# Shaping a minibinder against a nif11-like leader peptide

The target is a ribosomally synthesized peptide with a nif11-like leader, from Rhizobiaceae; the sequence here may be just one domain of it.

Target sequence: MADVNDWLDDLIQEIINSPGFHENKAEFRDQAKILIVSGEAQGFTVAQIKEACGGDVERYLLDQQNAMTDVELQRKIDEDP

Starting binder: MNLTDPQLKALLIKALKFLVEIFIEKGVTGETLRLALTVYKAFAKLLENSKSKELHRMLQRFNNARMAAAKGEISEKELIEALRKIIEEDEAN

Computed backbone of the complex, before any changes:
């Protein structure tokens, strides 16, 4: 795995699983720690990992989880118009 | 550029220390065990290229403890102690 973005895309599906809408990025602090050390093990620097997450790993995880919740909510709306 | 065995060992110890802190704070739950599984998968893939018997043994001990906790075969305290023993072995070497 040579591309940090491909690695991140694969990992994110495993690491986020906190259903619902979240407002506080600190709720993802533990997941962020694990994401960073896992990426370092792959040979990426912390800077590369943070850049792939848009500069803030906790915020990235929060936004990703809420986006998944939005997709699920929209699916329910489409099923019951 | 592959990481050296000492670099991988240091990162594994760092990850195990994070997991110990997480288990102490939040307990052994499906969510915290998922984080432990993520760590295992990341390092298991990388150690396919390492011939270090020490690293492979450390990873095997970690995964055995994780699986036992997930099956309910060991307690939360036993899991934390197992991880601490792996970490302490590094300090002795």
């Amino acid at each position: 795995m040579a591309d940090v973005n491909d690695w991140l895309d694969d990992l994110i599906q495993e690491i986020i699983n906190s259903p619902g809408f979240h407002e506080n990025k600190a709720e993802f602090r533990d997941q962020a720690k694990i994401l960073i050390v896992s990426g370092e093990a792959q040979g990426f620097t912390v800077a590369q990992i943070k850049e792939a997450c848009g500069g803030d790993v906790e915020r990235y995880l929060l936004d990703q989880q809420n986006a998944m919740t939005d997709v699920e909510l929209q699916r329910k709306i489409d099923e019951d118009p | 550029m592959n990481l050296t065995d000492p670099q991988l060992k240091a990162l594994l110890i760092k990850a195990l220390k994070f997991l110990v802190e997480i288990f102490i704070e939040k307990g052994v739950t499906g969510e915290t065990l998922r984080l432990a599984l993520t760590v295992y998968k990341a390092f298991a893939k990388l150690l396919e290229n390492s011939k270090s018997k020490e690293l492979h043994r450390m990873l095997q001990r970690f995964n055995n403890a994780r699986m036992a906790a997930a099956k309910g075969e060991i307690s939360e305290k036993e899991l934390i102690e197992a991880l601490r023993k792996i970490i302490e072995e590094d300090e002795a070497n």

The site is mostly helical. The target's Ile34, Val37 and Ala41 form a hydrophobic strip, with charged Glu14, Asp30, Lys33 and Glu40 nearby. The 93-residue minibinder meets it mainly through its first two helices.

All structures and outcomes here are computed predictions, untested by experiment. Each mutant is made from, and compared with, the best design so far, called the template.

## K41Y

Q: The binder's Lys41, in helix 2, forms a salt bridge with target Glu14. Would K41Y strengthen the grip?

A: No, predicted binding stays roughly where it was. Tyrosine finds no steady contact, which suggests the bridge is dispensable.

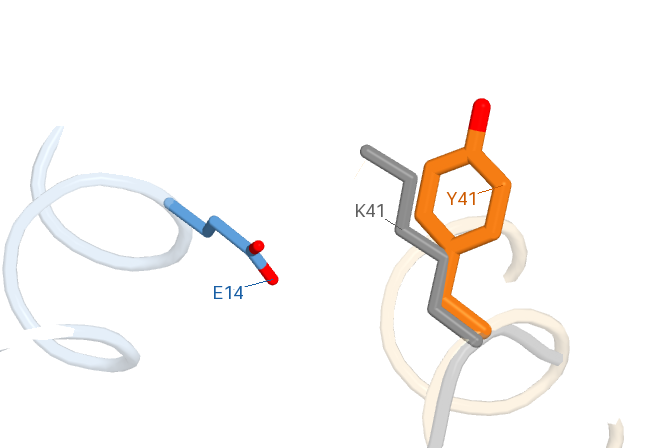
K41Y near target Glu14, with the old side chain gray, the new one orange and the target residue blue. Only one of the repeated predictions is pictured each time, with dashes for its possible hydrogen bonds; a bond that most other predictions lack is treated as absent in the text.

## K26R

Q: Lys26, in binder helix 1, pairs with target Asp30. Does the K26R mutant outperform the template?

A: No, its computed performance is on par. Arginine keeps the salt bridge, and binder Met1 gains contact with target Gln42. Either positive side chain seems to serve.

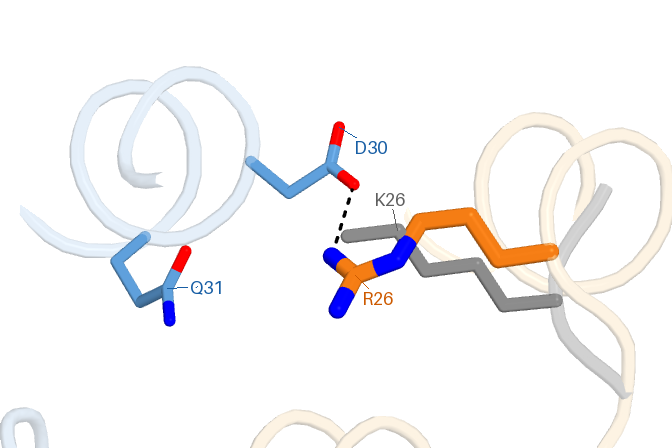
K26R with target Asp30 and Gln31.

## L3Q

Q: Leu3, in the binder's opening loop, rests against target Ala41 and Gly43. Would L3Q make a stronger or a weaker candidate?

A: Stronger, the prediction says, and it becomes the template. Glutamine keeps both contacts and hydrogen-bonds to the backbone of target Glu40, which leucine's side chain cannot do. That plausibly helps, though binder Glu25 also gains a salt bridge with target Arg29.

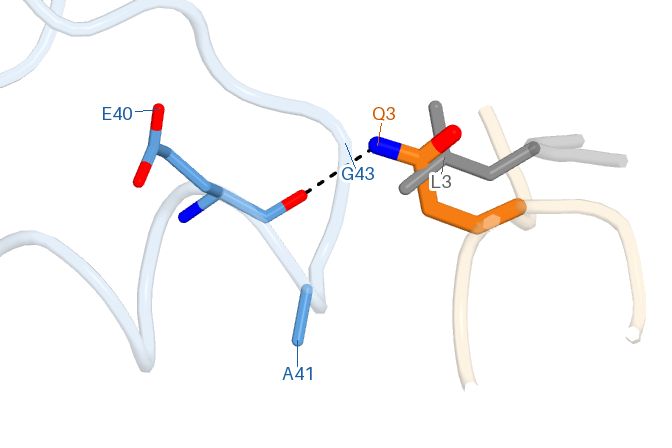
L3Q with target Glu40, Ala41 and Gly43.

## K14N and L19I

Q: In binder helix 1, Lys14 lies against target Val37 and pairs with Glu40, while Leu19 grazes target Ile34. Would K14N plus L19I tighten the grip?

A: No, the predicted grip is far weaker, and the binder can no longer be placed with confidence. Asparagine lacks lysine's reach and charge, and both new residues are less suited to helices, but neither replacement can be blamed alone.

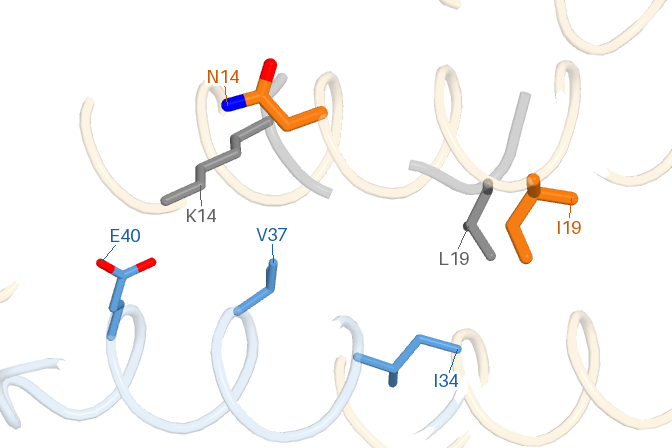
K14N and L19I with target Ile34, Val37 and Glu40.

## E31D

Q: Glu31, in binder helix 2, just brushes target Ser18. Is it correct to say that E31D beats the template?

A: No, the two are modelled as about equal. The shorter aspartate brushes target Asn17 instead, apparently trading one marginal contact for another.

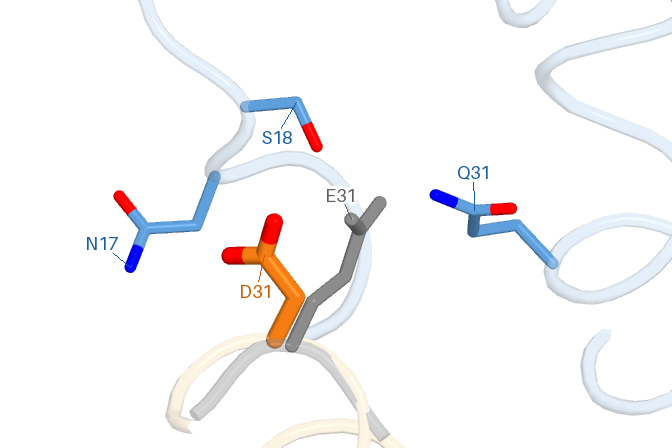
E31D with target Asn17, Ser18 and Gln31.

## L46A

Q: Leu46, in binder helix 2, sits against target Ala41. Would L46A be a stronger or a weaker binder?

A: Stronger, by prediction, so it joins L3Q in the template. Alanine still touches Ala41. Binder Thr38 now meets target Ile34, and binder Ala42 meets target Ser38 while its backbone hydrogen-bonds to target Gln42. Binder Gln3 and Leu11 lose their contacts with Ala41, and Glu25 loses its bridge. The smaller side chain probably lets helix 2 settle closer.

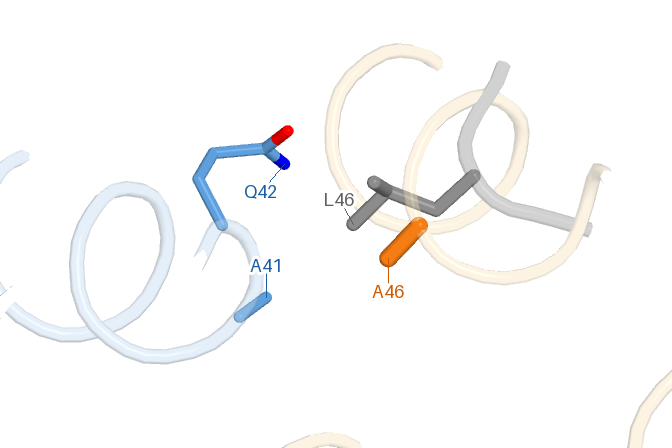
L46A with target Ala41 and Gln42.

## M1S

Q: The binder's first residue, Met1, only skims target Gly43. Would M1S strengthen the hold?

A: Yes, it strengthens predicted binding and is carried forward. Serine makes only faint contact with the target's Met1 and Gly43, so the contacts do not explain the gain.

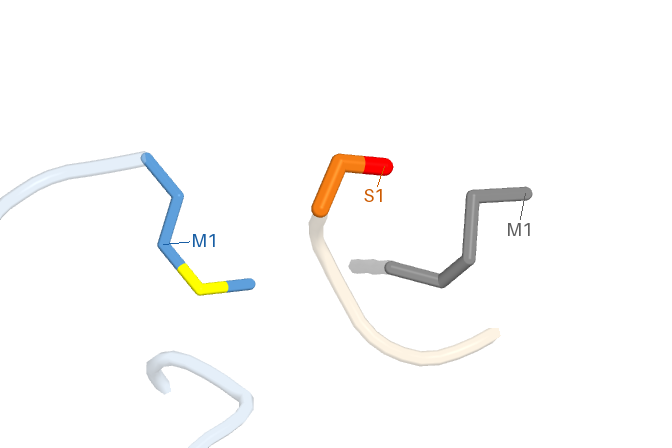
M1S beside the target's own Met1.

## I22M

Q: Ile22, in binder helix 1, leans on target Asp30 and Ile34. Does I22M outperform the template?

A: No, predicted performance is level. Methionine keeps only Asp30, and binder Thr38 also loses target Ile34, while binder Glu21 gains a salt bridge with target Lys33. These shifts may cancel out.

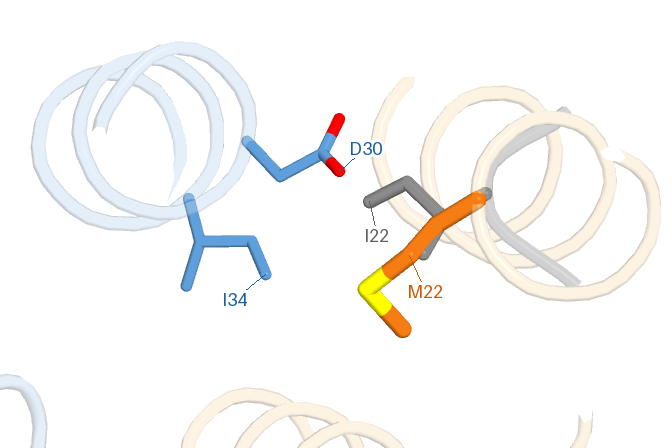
I22M with target Asp30 and Ile34.

## A46Y

Q: The binder's Ala46 touches target Ala41. Would A46Y give a stronger or a weaker candidate?

A: Far weaker, as modelled. Tyrosine contacts target Ala41 and Gln42 and even hydrogen-bonds to the latter, so lost contacts are not the explanation. Since alanine beats both leucine and tyrosine, bulk here probably hinders the seating of helix 2.

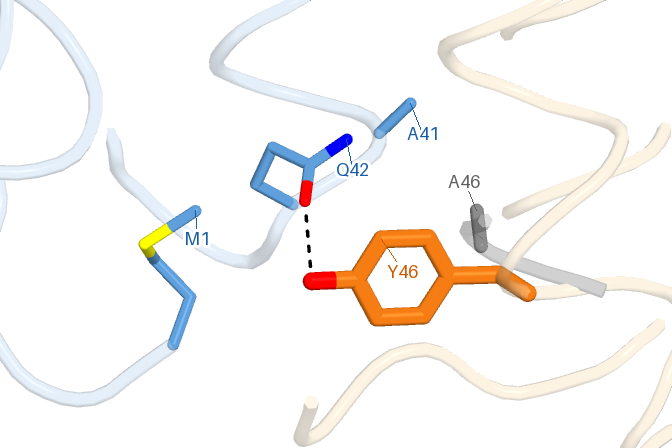
A46Y with target Met1, Ala41 and Gln42.

## E31Q

Q: In this template, binder Glu31 lightly touches target Asn17 and Ser18. Would E31Q improve the grip?

A: No, computed binding hardly moves. Glutamine hydrogen-bonds to Ser18, and binder Leu35 picks up target Ile15. With glutamate, aspartate and glutamine all comparable, this contact with the target's loop seems to matter little.

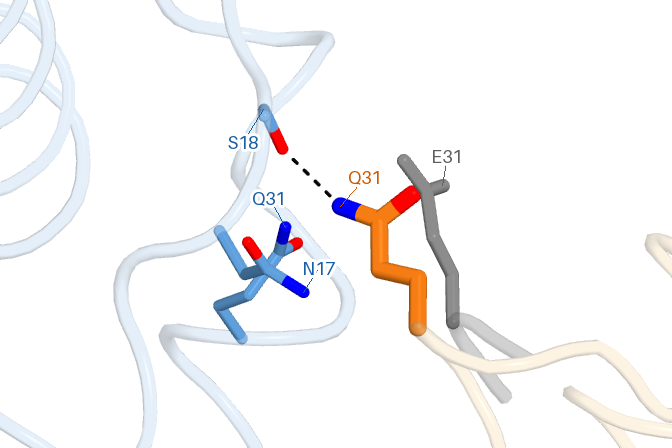
E31Q with target Asn17, Ser18 and Gln31.

## L11E

Q: Leu11, in binder helix 1, nestles against target Val37 and Glu40. Is it fair to say that L11E outperforms the template?

A: No, it is predicted to underperform. Glutamate still touches Glu40 but loses Val37. Giving up hydrophobic contact while bringing two negative charges together is the likely cost.

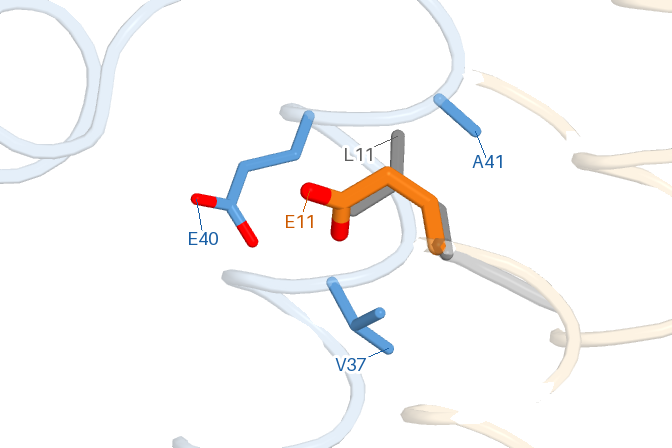
L11E with target Val37, Glu40 and Ala41.

## L8A and E21Q

Q: In binder helix 1, Leu8 contacts target Ala41, and Glu21 just reaches target Lys33. Would L8A plus E21Q be stronger or weaker?

A: Neither; the prediction looks equivalent. Both new residues lack a steady target contact, suggesting the old contacts are minor, although the pairing could hide opposing effects.

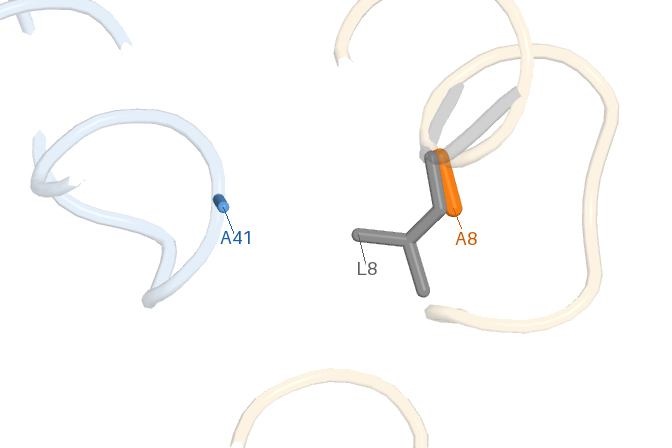
L8A with target Ala41.

## S1L

Q: The binder's Ser1 grazes target Met1 and Gly43. Would S1L strengthen the grip?

A: No, it weakens the modelled grip, even though leucine settles against target Met1. Serine beats methionine too, so this probably exposed chain end may prefer something small and polar.

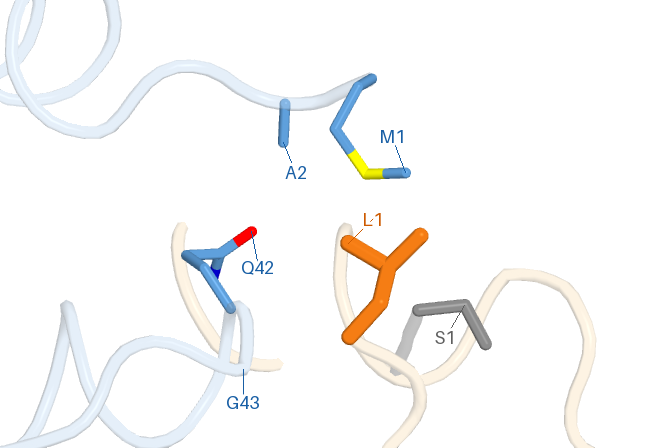
S1L with target Met1, Ala2, Gln42 and Gly43.

## S1W

Q: The template still has Ser1, faintly touching target Met1 and Gly43. Does S1W outperform it?

A: No, it falls short in the prediction. Tryptophan finds no lasting contact, which fits the idea that large hydrophobic side chains are poorly accommodated here.

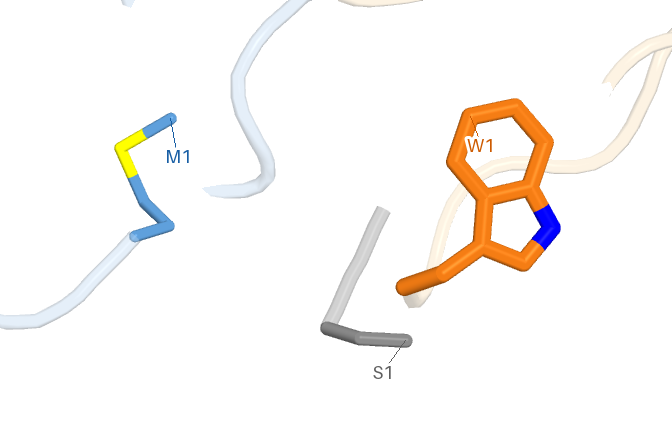
S1W with target Met1.

## E25W

Q: Glu25, in binder helix 1, sits near the like charge of target Asp30. Would E25W be a stronger or a weaker candidate?

A: Neither; the computed result is about the same. Tryptophan removes the charge but makes no steady contact, so the repulsion is probably mild.

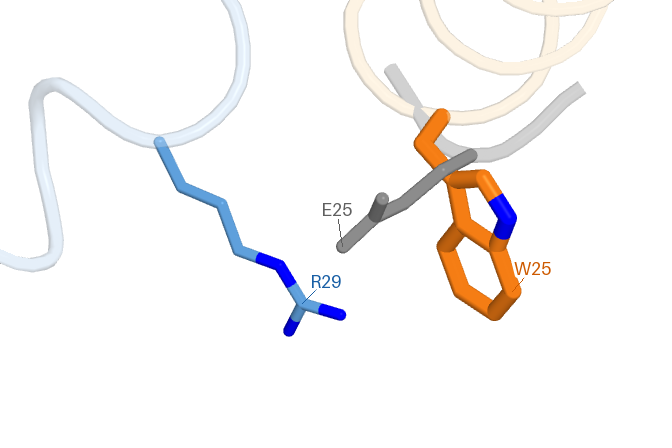
E25W with target Arg29.

## T38I and D90G

Q: Thr38, in binder helix 2, touches target Ile34, while Asp90, in binder helix 4, has no steady target contact. Would T38I plus D90G strengthen the grip?

A: Yes, predicted binding strengthens, and both are kept. Isoleucine reaches target Glu14 and Ile15 as well as Ile34. Gly90 makes no steady contact, and binder Leu8 loses target Ala41. Broader hydrophobic packing at position 38 is a plausible reason, but no mutant separates the two replacements.

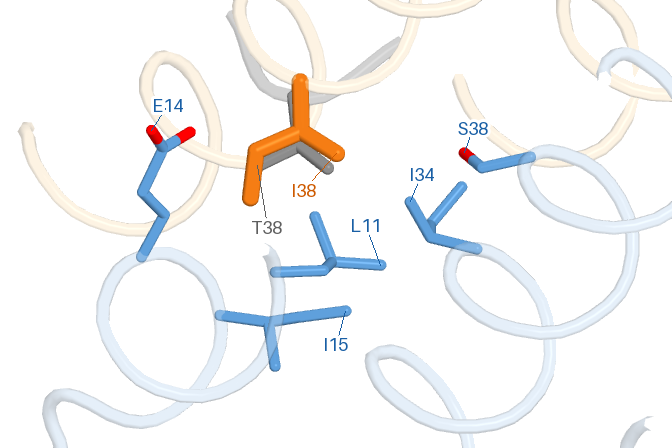
T38I with target Leu11, Glu14, Ile15, Ile34 and Ser38.

## M1S, L3Q, T38I, L46A and D90G together

The best design carries these five replacements. It is predicted to bind far better than the start, with a confidently modelled interface in which binder Ser1 hydrogen-bonds to the backbone of target Ala41.

Final binder: SNQTDPQLKALLIKALKFLVEIFIEKGVTGETLRLALIVYKAFAKALENSKSKELHRMLQRFNNARMAAAKGEISEKELIEALRKIIEEGEAN

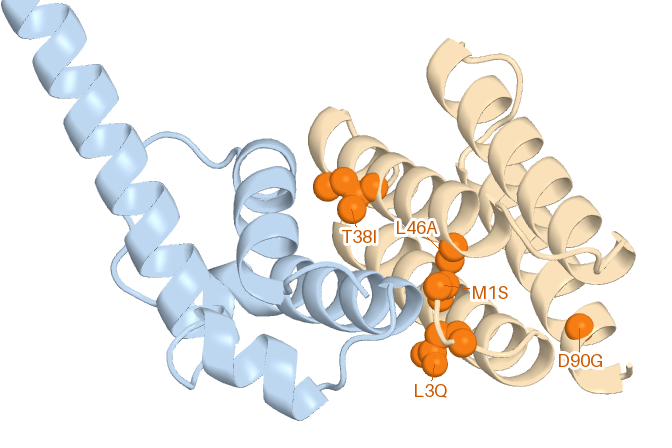
The final complex, with the target pale blue, the binder pale orange and side chains that differ from the start as orange spheres.

## What this target wants

The predictions favor hydrophobic cover for the target's Ile34, Val37 and Ala41, supplied by binder Ala15, Phe18, Leu19 and Ile22 in helix 1 and Leu35, Val39 and Phe43 in helix 2. The best design extends that cover with Ile38, tested only alongside Gly90. Around it, binder Lys14 pairs with target Glu40, and lysine or arginine at position 26 pairs with target Asp30.

On the binder, they also favor a small alanine at 46, leucine at 11, serine at 1, and a glutamine at 3 that can hydrogen-bond to the target's backbone. Positions 25, 31 and 41 tolerate the replacements tried. They disfavor bulk at 46, large hydrophobic residues at 1, a negative charge at 11, and the combination of K14N and L19I.